Interface edits in a minibinder against a bacterial acyl-CoA-binding protein

Target, acyl-CoA-binding protein (ACBP): MVTDQEFQQAVSQSQQLSKRPSNEELLKLYALYKQATEGDVKGERPGGFDFKAMAKYGAWEEQKGKSAEQAKQEYVALVSGLQQRLG

Starting binder, 83 residues: SLEKLYEMLRRLEEVKERARRKGLSSDVIDLANFIIRLVRYFIAAIEAGEVDEEEEEEATEFLEDMLREAVEKVKRSEKAAQQ

Predicted complex (target, then binder):
Amino acid sequence: MVTDQEFQQAVSQSQQLSKRPSNEELLKLYALYKQATEGDVKGERPGGFDFKAMAKYGAWEEQKGKSAEQAKQEYVALVSGLQQRLG
Amino acid sequence: SLEKLYEMLRRLEEVKERARRKGLSSDVIDLANFIIRLVRYFIAAIEAGEVDEEEEEEATEFLEDMLREAVEKVKRSEKAAQQ
Repeated sequence: MVTDQEFQQAVSQSQQLSKRPSNEELLKLYALYKQATEGDVKGERPGGFDFKAMAKYGAWEEQKGKSAEQAKQEYVALVSGLQQRLG
Repeated sequence: SLEKLYEMLRRLEEVKERARRKGLSSDVIDLANFIIRLVRYFIAAIEAGEVDEEEEEEATEFLEDMLREAVEKVKRSEKAAQQ
């Protein structure tokens, strides 16, 4: 039900929030974007210690199996809620 | 410290147990499981000697923020269930 235009509008809006989302919310935005645009998680887990890279990889991995359409719907809904709370 | 990280693991298991007892949605359990995996990754890196002091502080603060969010999701879900 979400159009590509609605998805791209949400992407732009997520970059214009006046307050910073929580770490969980930022990871979820990243993960849903990757699932929507690139599909299931790809590549190997990061080698060595890189905590933020591992958190991003793990968050994307949590979305595995979700269709692009569903990921876009969830992304748009998440951004809408963030705009209402954070502006 | 490793002691604080093991305490986070215990608290996350308590979050999951509470969510199951209350019949809360699986998204709280999924978040807790995700944080557990990150904490275990961090513990393994500390034990391997791969983490400097700045990285340890940043990762700990990141994980504490996520734990707070998981706890808040349980509280919000319990309030919704009371309605």

The site on ACBP centres on Phe49, in a loop, and Phe51, in the adjoining helix. It continues along that helix through Met54 and Ala55 to Glu62, and takes in Asn23, Glu24 and Leu27 on another helix. The binder covers it with helices 2 and 3 and the loop between them.

All structures and outcomes here are computed predictions, and none is a laboratory measurement. Each mutant is made from, and compared with, the template, meaning the best design so far. Edits always refer to binder residues.

1. The first mutant carries Y41R, L63Y, D65Y and K73H. Binder Tyr41 hydrogen-bonds to the target's Gly48 backbone and lies against Phe49, Phe51 and Met54. Leu63 meets target Phe51, Asp65 hydrogen-bonds to target Asn23, and Lys73 grazes target Glu24. The mutant ranks far worse. No reliable pose emerges, possibly because a charge replaces a ring in a hydrophobic patch.

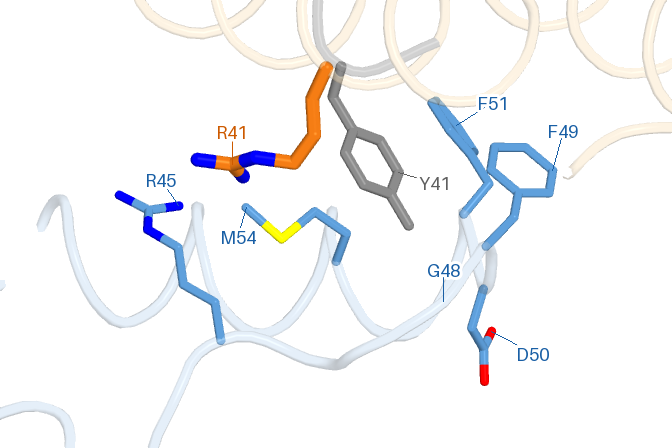
Y41R overlaid on the template's pose, with the old side chain gray, the new one orange and target residues, including Phe49 and Phe51, blue. These views use one predicted model apiece and draw its polar contacts as dashes; only those that persist from model to model count as bonds in the text.

2. L38V shortens a helix 2 residue resting on target Phe51 and Ala55, while D65N neutralizes the partner of target Asn23. This pair ranks far worse and cannot be placed with confidence. Valine's shorter reach and lower helix propensity may be responsible.

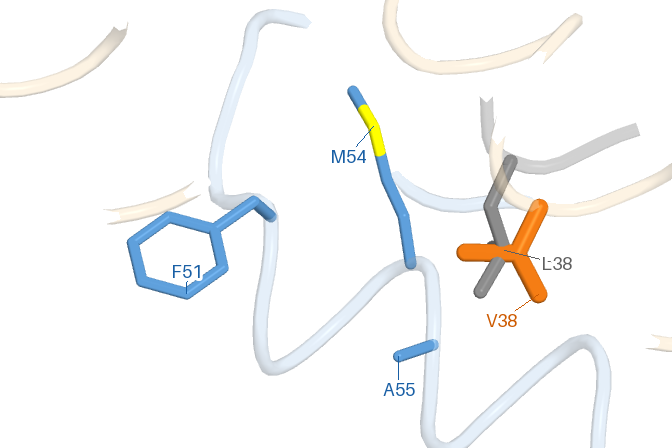
L38V beside target Phe51, Met54 and Ala55.

3. F34M, R37Y, Y41F and F62Y come together. Binder Phe34 spans target Leu27, Gly58, Ala59 and Glu62, Arg37 forms a salt bridge with that glutamate, Tyr41 holds the target loop, and Phe62 contacts target Asn23, Leu27, Phe51 and Ala55. The result ranks far worse, with an uncertain pose. Losing both the salt bridge and the tyrosine hydroxyl is a plausible cause.

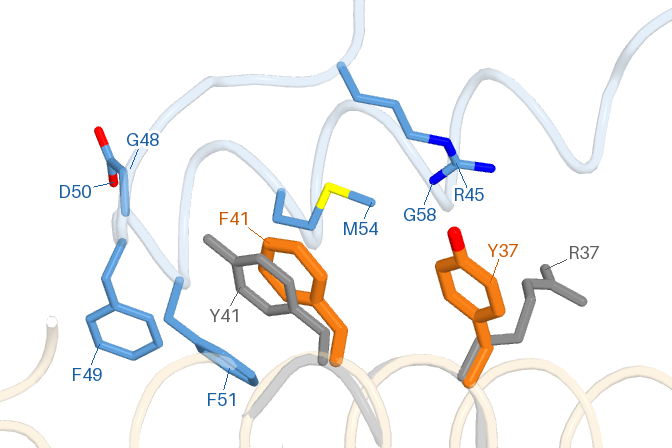
Y41F and R37Y overlaid on the template's pose, near target Gly48, Phe51 and Gly58.

4. L31W enlarges a helix 2 residue touching target Glu24, and F62L trims the helix 3 ring lying between target Leu27 and Phe51. The mutant ranks far better and becomes the template. Trp31 reaches target Glu24 and Leu27, while Leu62 sits against target Phe51 and Lys52. Binder Phe34 and Leu38 add contacts with target Ala55 and Met54 respectively, although Asp65 lets go of target Asn23. Moving bulk between the helices probably seats helix 2 more closely, but neither edit is tested alone.

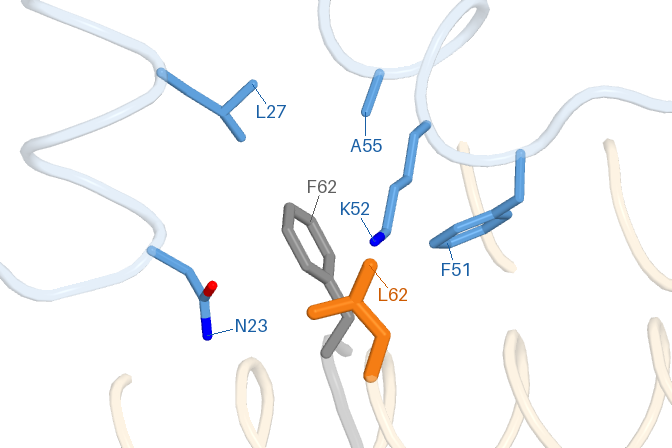
F62L among target Asn23, Leu27, Phe51, Lys52 and Ala55.

5. The next edits are E3R, V51P, D65E and V74L. Val51, in the binder's loop, contacts target Phe49, Asp65 now only brushes target Asn23, and Glu3 and Val74 make no lasting target contact. This mutant ranks better, and all four edits are carried forward. Glu65 hydrogen-bonds to target Asn23, and Pro51 keeps the contact valine made. Glutamate's extra reach and a stiffer loop may both help.

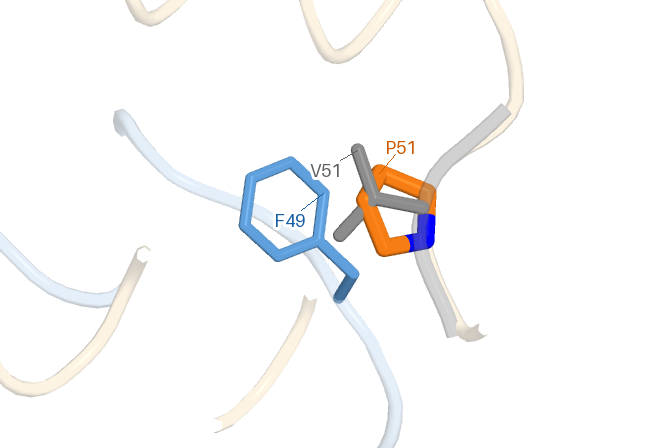
V51P next to target Phe49.

6. E50I replaces a loop glutamate that skims target Gly48 and Phe49, and L63A shrinks a side chain lying on target Phe51. Together they rank far worse. Ile50 gains contact with target Phe49 and Ala63 still touches target Phe51, but binder Tyr41 loses both rings and a hydrogen bond that, in the template, it makes to the target's Asp50 backbone. The new packing seems to come at the tyrosine's expense.

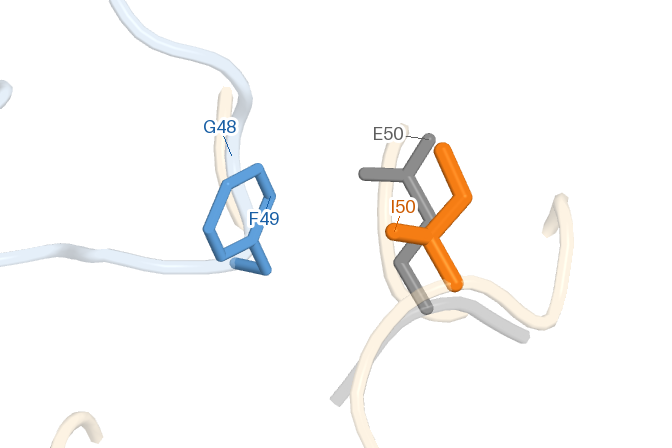
E50I with target Gly48 and Phe49.

7. A45L, E50D and E55R alter three residues around target Phe49, and L62E alters the leucine on target Phe51 and Lys52. The combination ranks far worse and yields no dependable pose. One likely cost is stripping water from a carboxylate to set it against an aromatic ring.

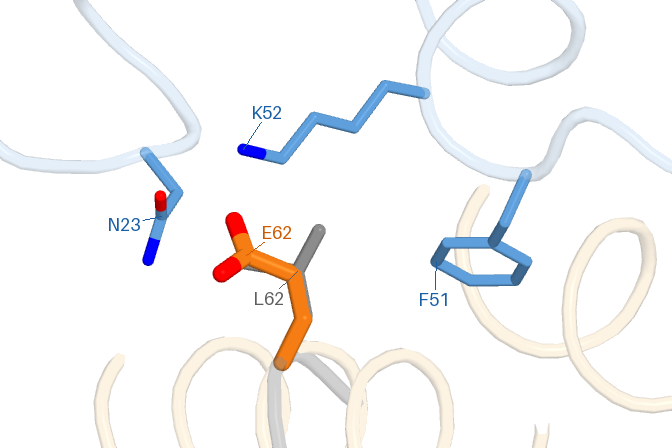
L62E overlaid on the template's pose, with target Asn23, Phe51 and Lys52.

8. E55R and K73R put two arginines in helix 3. In the template, Glu55 leans on target Phe49, and Lys73 both packs against target Glu24 and pairs with its charge. The mutant ranks far worse. Arg55 keeps the ring contact and Arg73 the salt bridge, yet binder Tyr41 trades target Phe49, Asp50 and Phe51 for Arg45. That rearrangement may explain the decline.

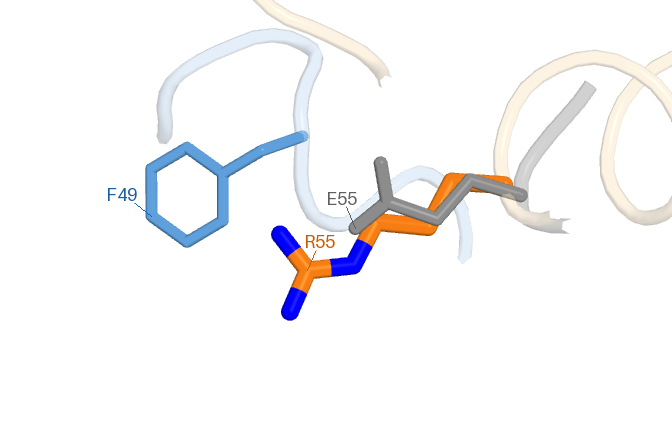
E55R alongside target Phe49.

9. A59R and L62Y enlarge two helix 3 residues that both touch target Phe51. Their mutant ranks far worse and adopts a different pose, with Arg59 hydrogen-bonded to the target's Gly48 backbone and Tyr62 against target Phe49 and Phe51. The original arrangement probably lacks room for this much bulk.

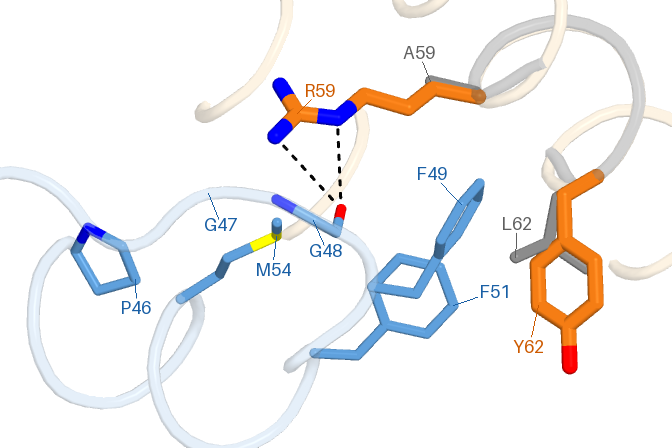
A59R and L62Y near target Gly48, Phe49 and Phe51, with the template overlaid on the mutant's pose.

10. W31N and F34N replace the two rings on target Leu27, Y41F removes the hydroxyl near the target's Gly48 and Asp50 backbone, and E65Q changes the partner of target Asn23. The set ranks far worse. Asn34 hydrogen-bonds to target Glu62 and Gln65 keeps its bond, but neither asparagine reaches target Leu27. Phe41 packs without hydrogen bonds, and binder Arg37 loses its salt bridge. Small polar groups appear to be poor substitutes for broad aromatic packing.

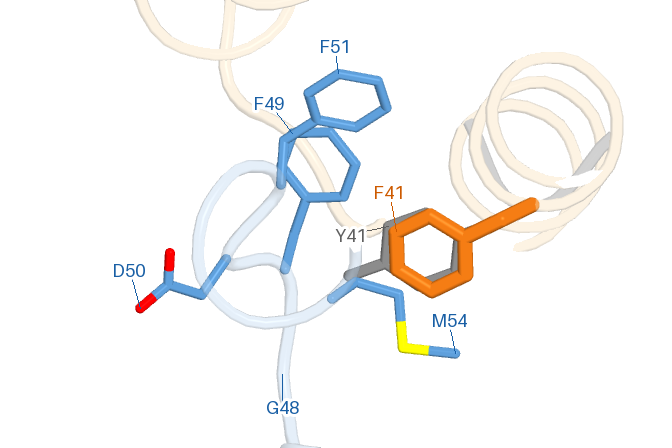
Y41F with target Gly48, Phe49, Asp50, Phe51 and Met54.

11. F42S, L62D, E65Y and K73E change residues that contact target Phe49, Phe51, Asn23 and Glu24, respectively. This mutant ranks far worse, and its placement is unresolved. The edits plausibly uncover both target rings while turning a salt bridge into a repulsion.

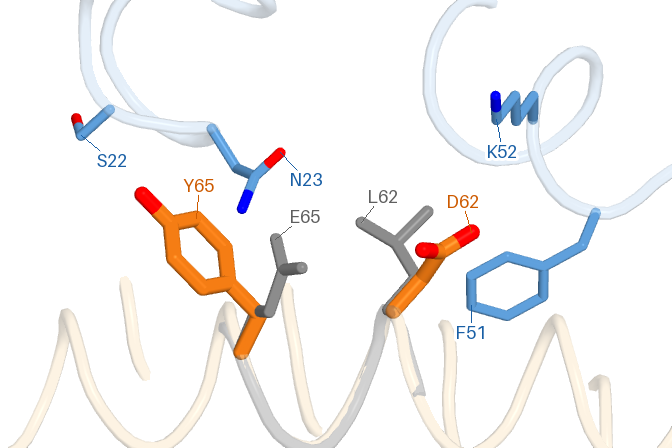
L62D and E65Y overlaid on the template's pose, by target Asn23, Phe51 and Lys52.

12. L38E, L62I and L63M change three leucines around target Phe51, and K73T shortens the partner of target Glu24. The design ranks far worse. The first three still touch that ring, but Glu38 lacks leucine's contacts with target Met54 and Ala55, Thr73 makes no stable contact, and binder Tyr41 leaves both target phenylalanines. An acid in the hydrophobic centre and the missing salt bridge are likely contributors.

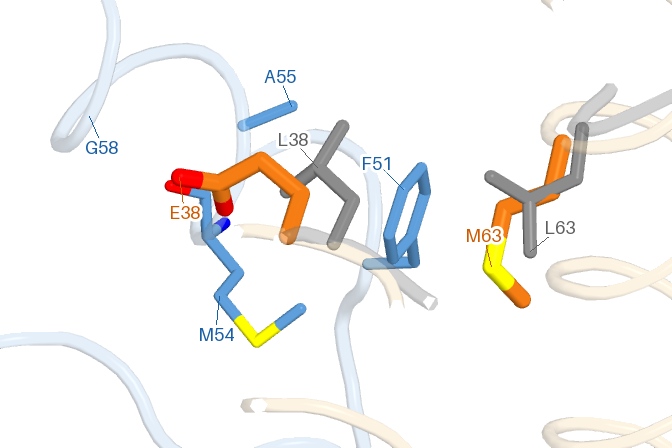
L38E and L63M near target Phe51, Met54 and Ala55.

13. W31F, Y41Q, I43V and L62Q are combined. Trp31 covers target Glu24 and Leu27, Tyr41 and Leu62 both meet target Phe51, and Ile43 has no regular target partner. The mutant ranks far worse, without a trustworthy pose. Two flexible, polar glutamines probably cover the target's ring poorly.

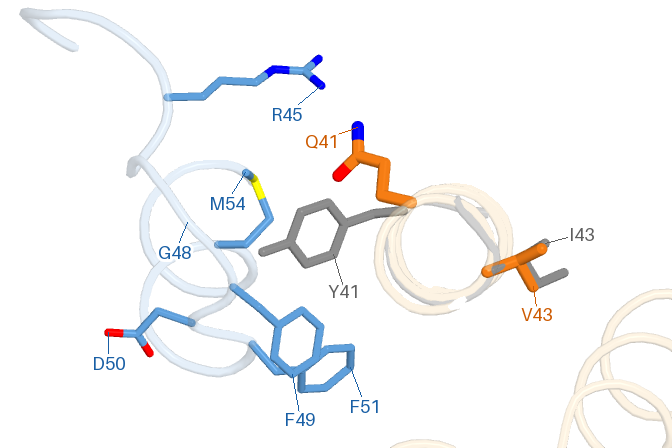
Y41Q and I43V overlaid on the template's pose, with target Phe49, Phe51 and Met54.

14. W31H and K73E edit two neighbours of target Glu24, while Y41L and L62V edit two neighbours of target Phe51. These changes rank far worse. No pose is firm enough to interpret, although smaller side chains and an acid facing another acid could each contribute.

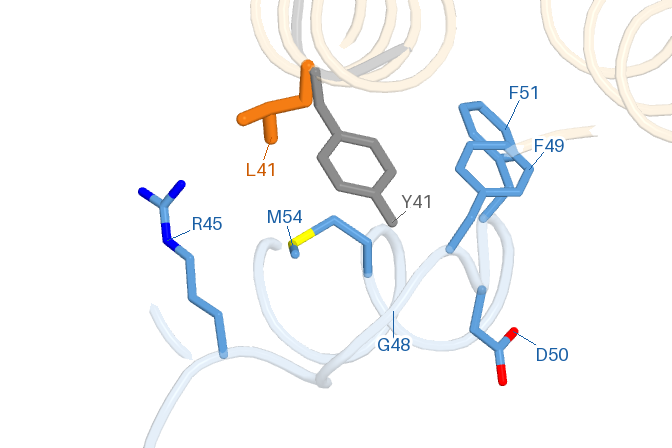
Y41L overlaid on the template's pose, beside target Gly48, Phe49 and Phe51.

15. Y41M replaces the tyrosine bonded to the target loop, and L62H the leucine on target Phe51 and Lys52. The pair ranks far worse, leaving the binder's position in doubt. Methionine is hydrophobic but offers neither ring nor hydroxyl, and histidine may be too polar for its surroundings.

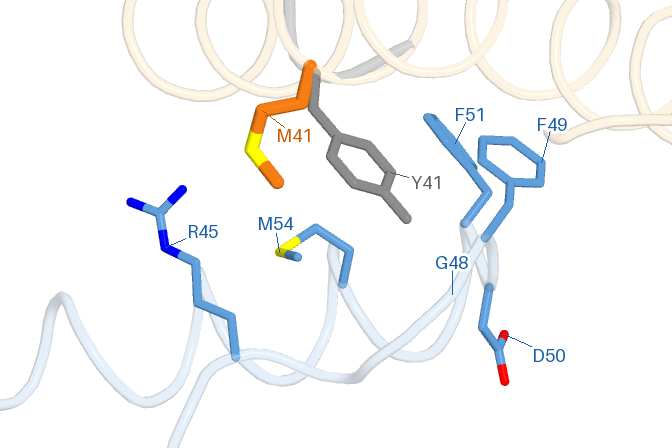
Y41M overlaid on the template's pose, near target Phe49, Asp50 and Phe51.

16. A59N and L63Y put larger, more polar groups at two positions touching target Phe51. The mutant ranks far worse. Both still contact that ring, and Asn59 adds hydrogen bonds to the target backbone at Phe49 and Phe51. However, binder Leu38 loses target Phe51, and Tyr41 loses target Phe49 and Asp50. The added bonds apparently do not repay the disturbed packing.

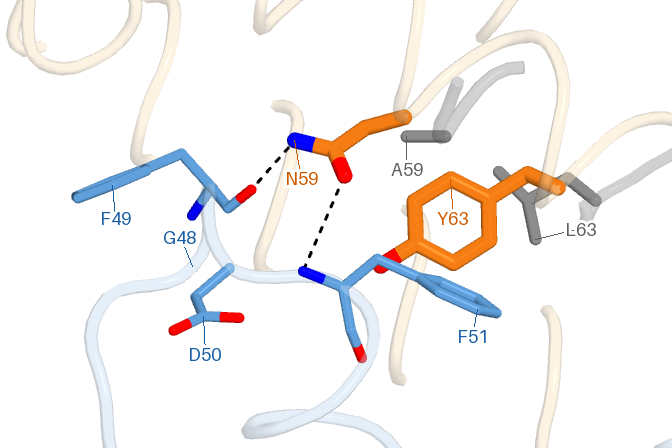
A59N and L63Y with target Gly48, Phe49, Asp50 and Phe51.

17. W31R puts a positive charge in place of the ring on target Glu24 and Leu27, and L38W enlarges the leucine on target Phe51, Met54 and Ala55. The result ranks far worse, with no convincing pose. Tryptophan may overfill the centre, outweighing any attraction between arginine and the target's glutamate.

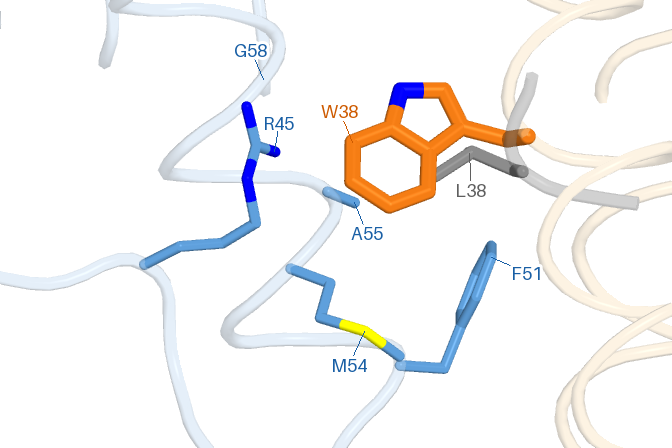
L38W among target Phe51, Met54, Ala55 and Gly58.

18. F34L, R37Y and L38V alter the residues lining the target helix from Phe51 to Glu62, and K73R alters the lysine paired with target Glu24. This mutant ranks far worse and is not reliably positioned. Thinner packing and removal of the charge opposite target Glu62 are reasonable explanations.

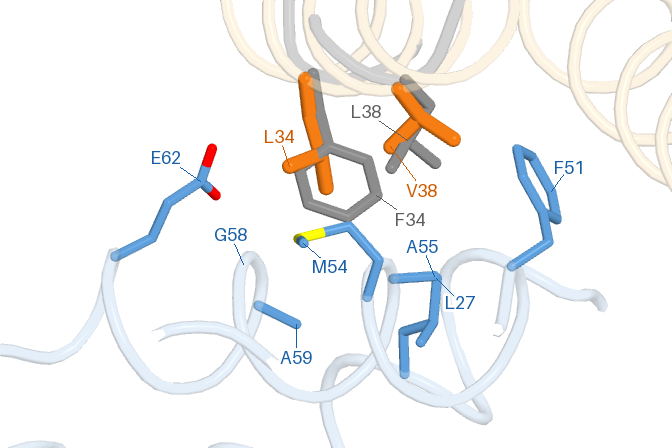
F34L and L38V overlaid on the template's pose, with target Leu27, Phe51, Ala55 and Glu62.

19. E50F places a ring at the loop position that skims target Gly48 and Phe49, and K73Q neutralizes the partner of target Glu24. The mutant ranks far worse. Phe50 settles against target Gly48, while Gln73 hardly reaches target Glu24. The lost salt bridge may matter more than the added contact, though the edits are not separated.

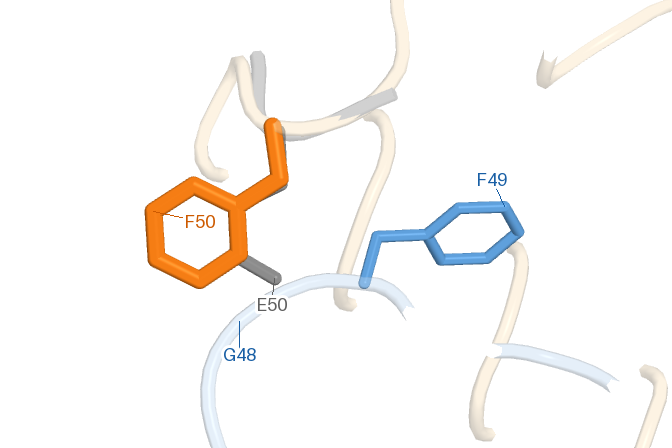
E50F beside target Gly48 and Phe49.

The best design overall is mutant 5, which carries E3R, L31W, V51P, F62L, D65E and V74L. It ranks far better than the start, and its interface is predicted with confidence.

Final binder: SLRKLYEMLRRLEEVKERARRKGLSSDVIDWANFIIRLVRYFIAAIEAGEPDEEEEEEATELLEEMLREAVEKLKRSEKAAQQ

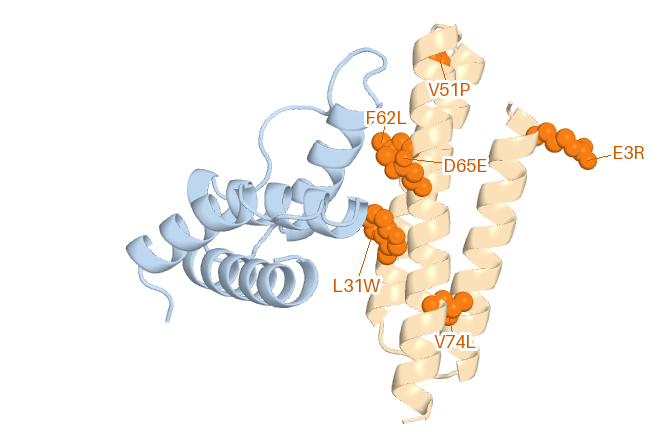
The whole final complex, with the target pale blue, the binder pale orange and side chains that differ from the start as orange spheres.

The predictions favor a closely fitted hydrophobic surface around target Phe49 and Phe51. Binder Phe42, Ala45 and Pro51 surround the first ring, and Leu38, Ala59, Leu62 and Leu63 the second. Binder Tyr41 touches both and hydrogen-bonds to the target backbone, a role suited to a ring with a hydroxyl. Every mutant that replaces it ranks far worse, as do those in which it loses contacts through edits elsewhere.

Over target Leu27, the predictions favor large aromatics at binder positions 31 and 34, with the smaller leucine at 62. At the edges they favor long polar side chains: binder Arg37 opposite target Glu62, Lys73 opposite target Glu24, and Glu65 and Glu69 hydrogen-bonded to target Asn23.

They disfavor charged or polar replacements at binder positions 38 and 62, extra bulk at 38, 59 and 63, and new contacts with the target loop that displace existing packing. Because every mutant combines edits, these preferences for individual positions remain inferences.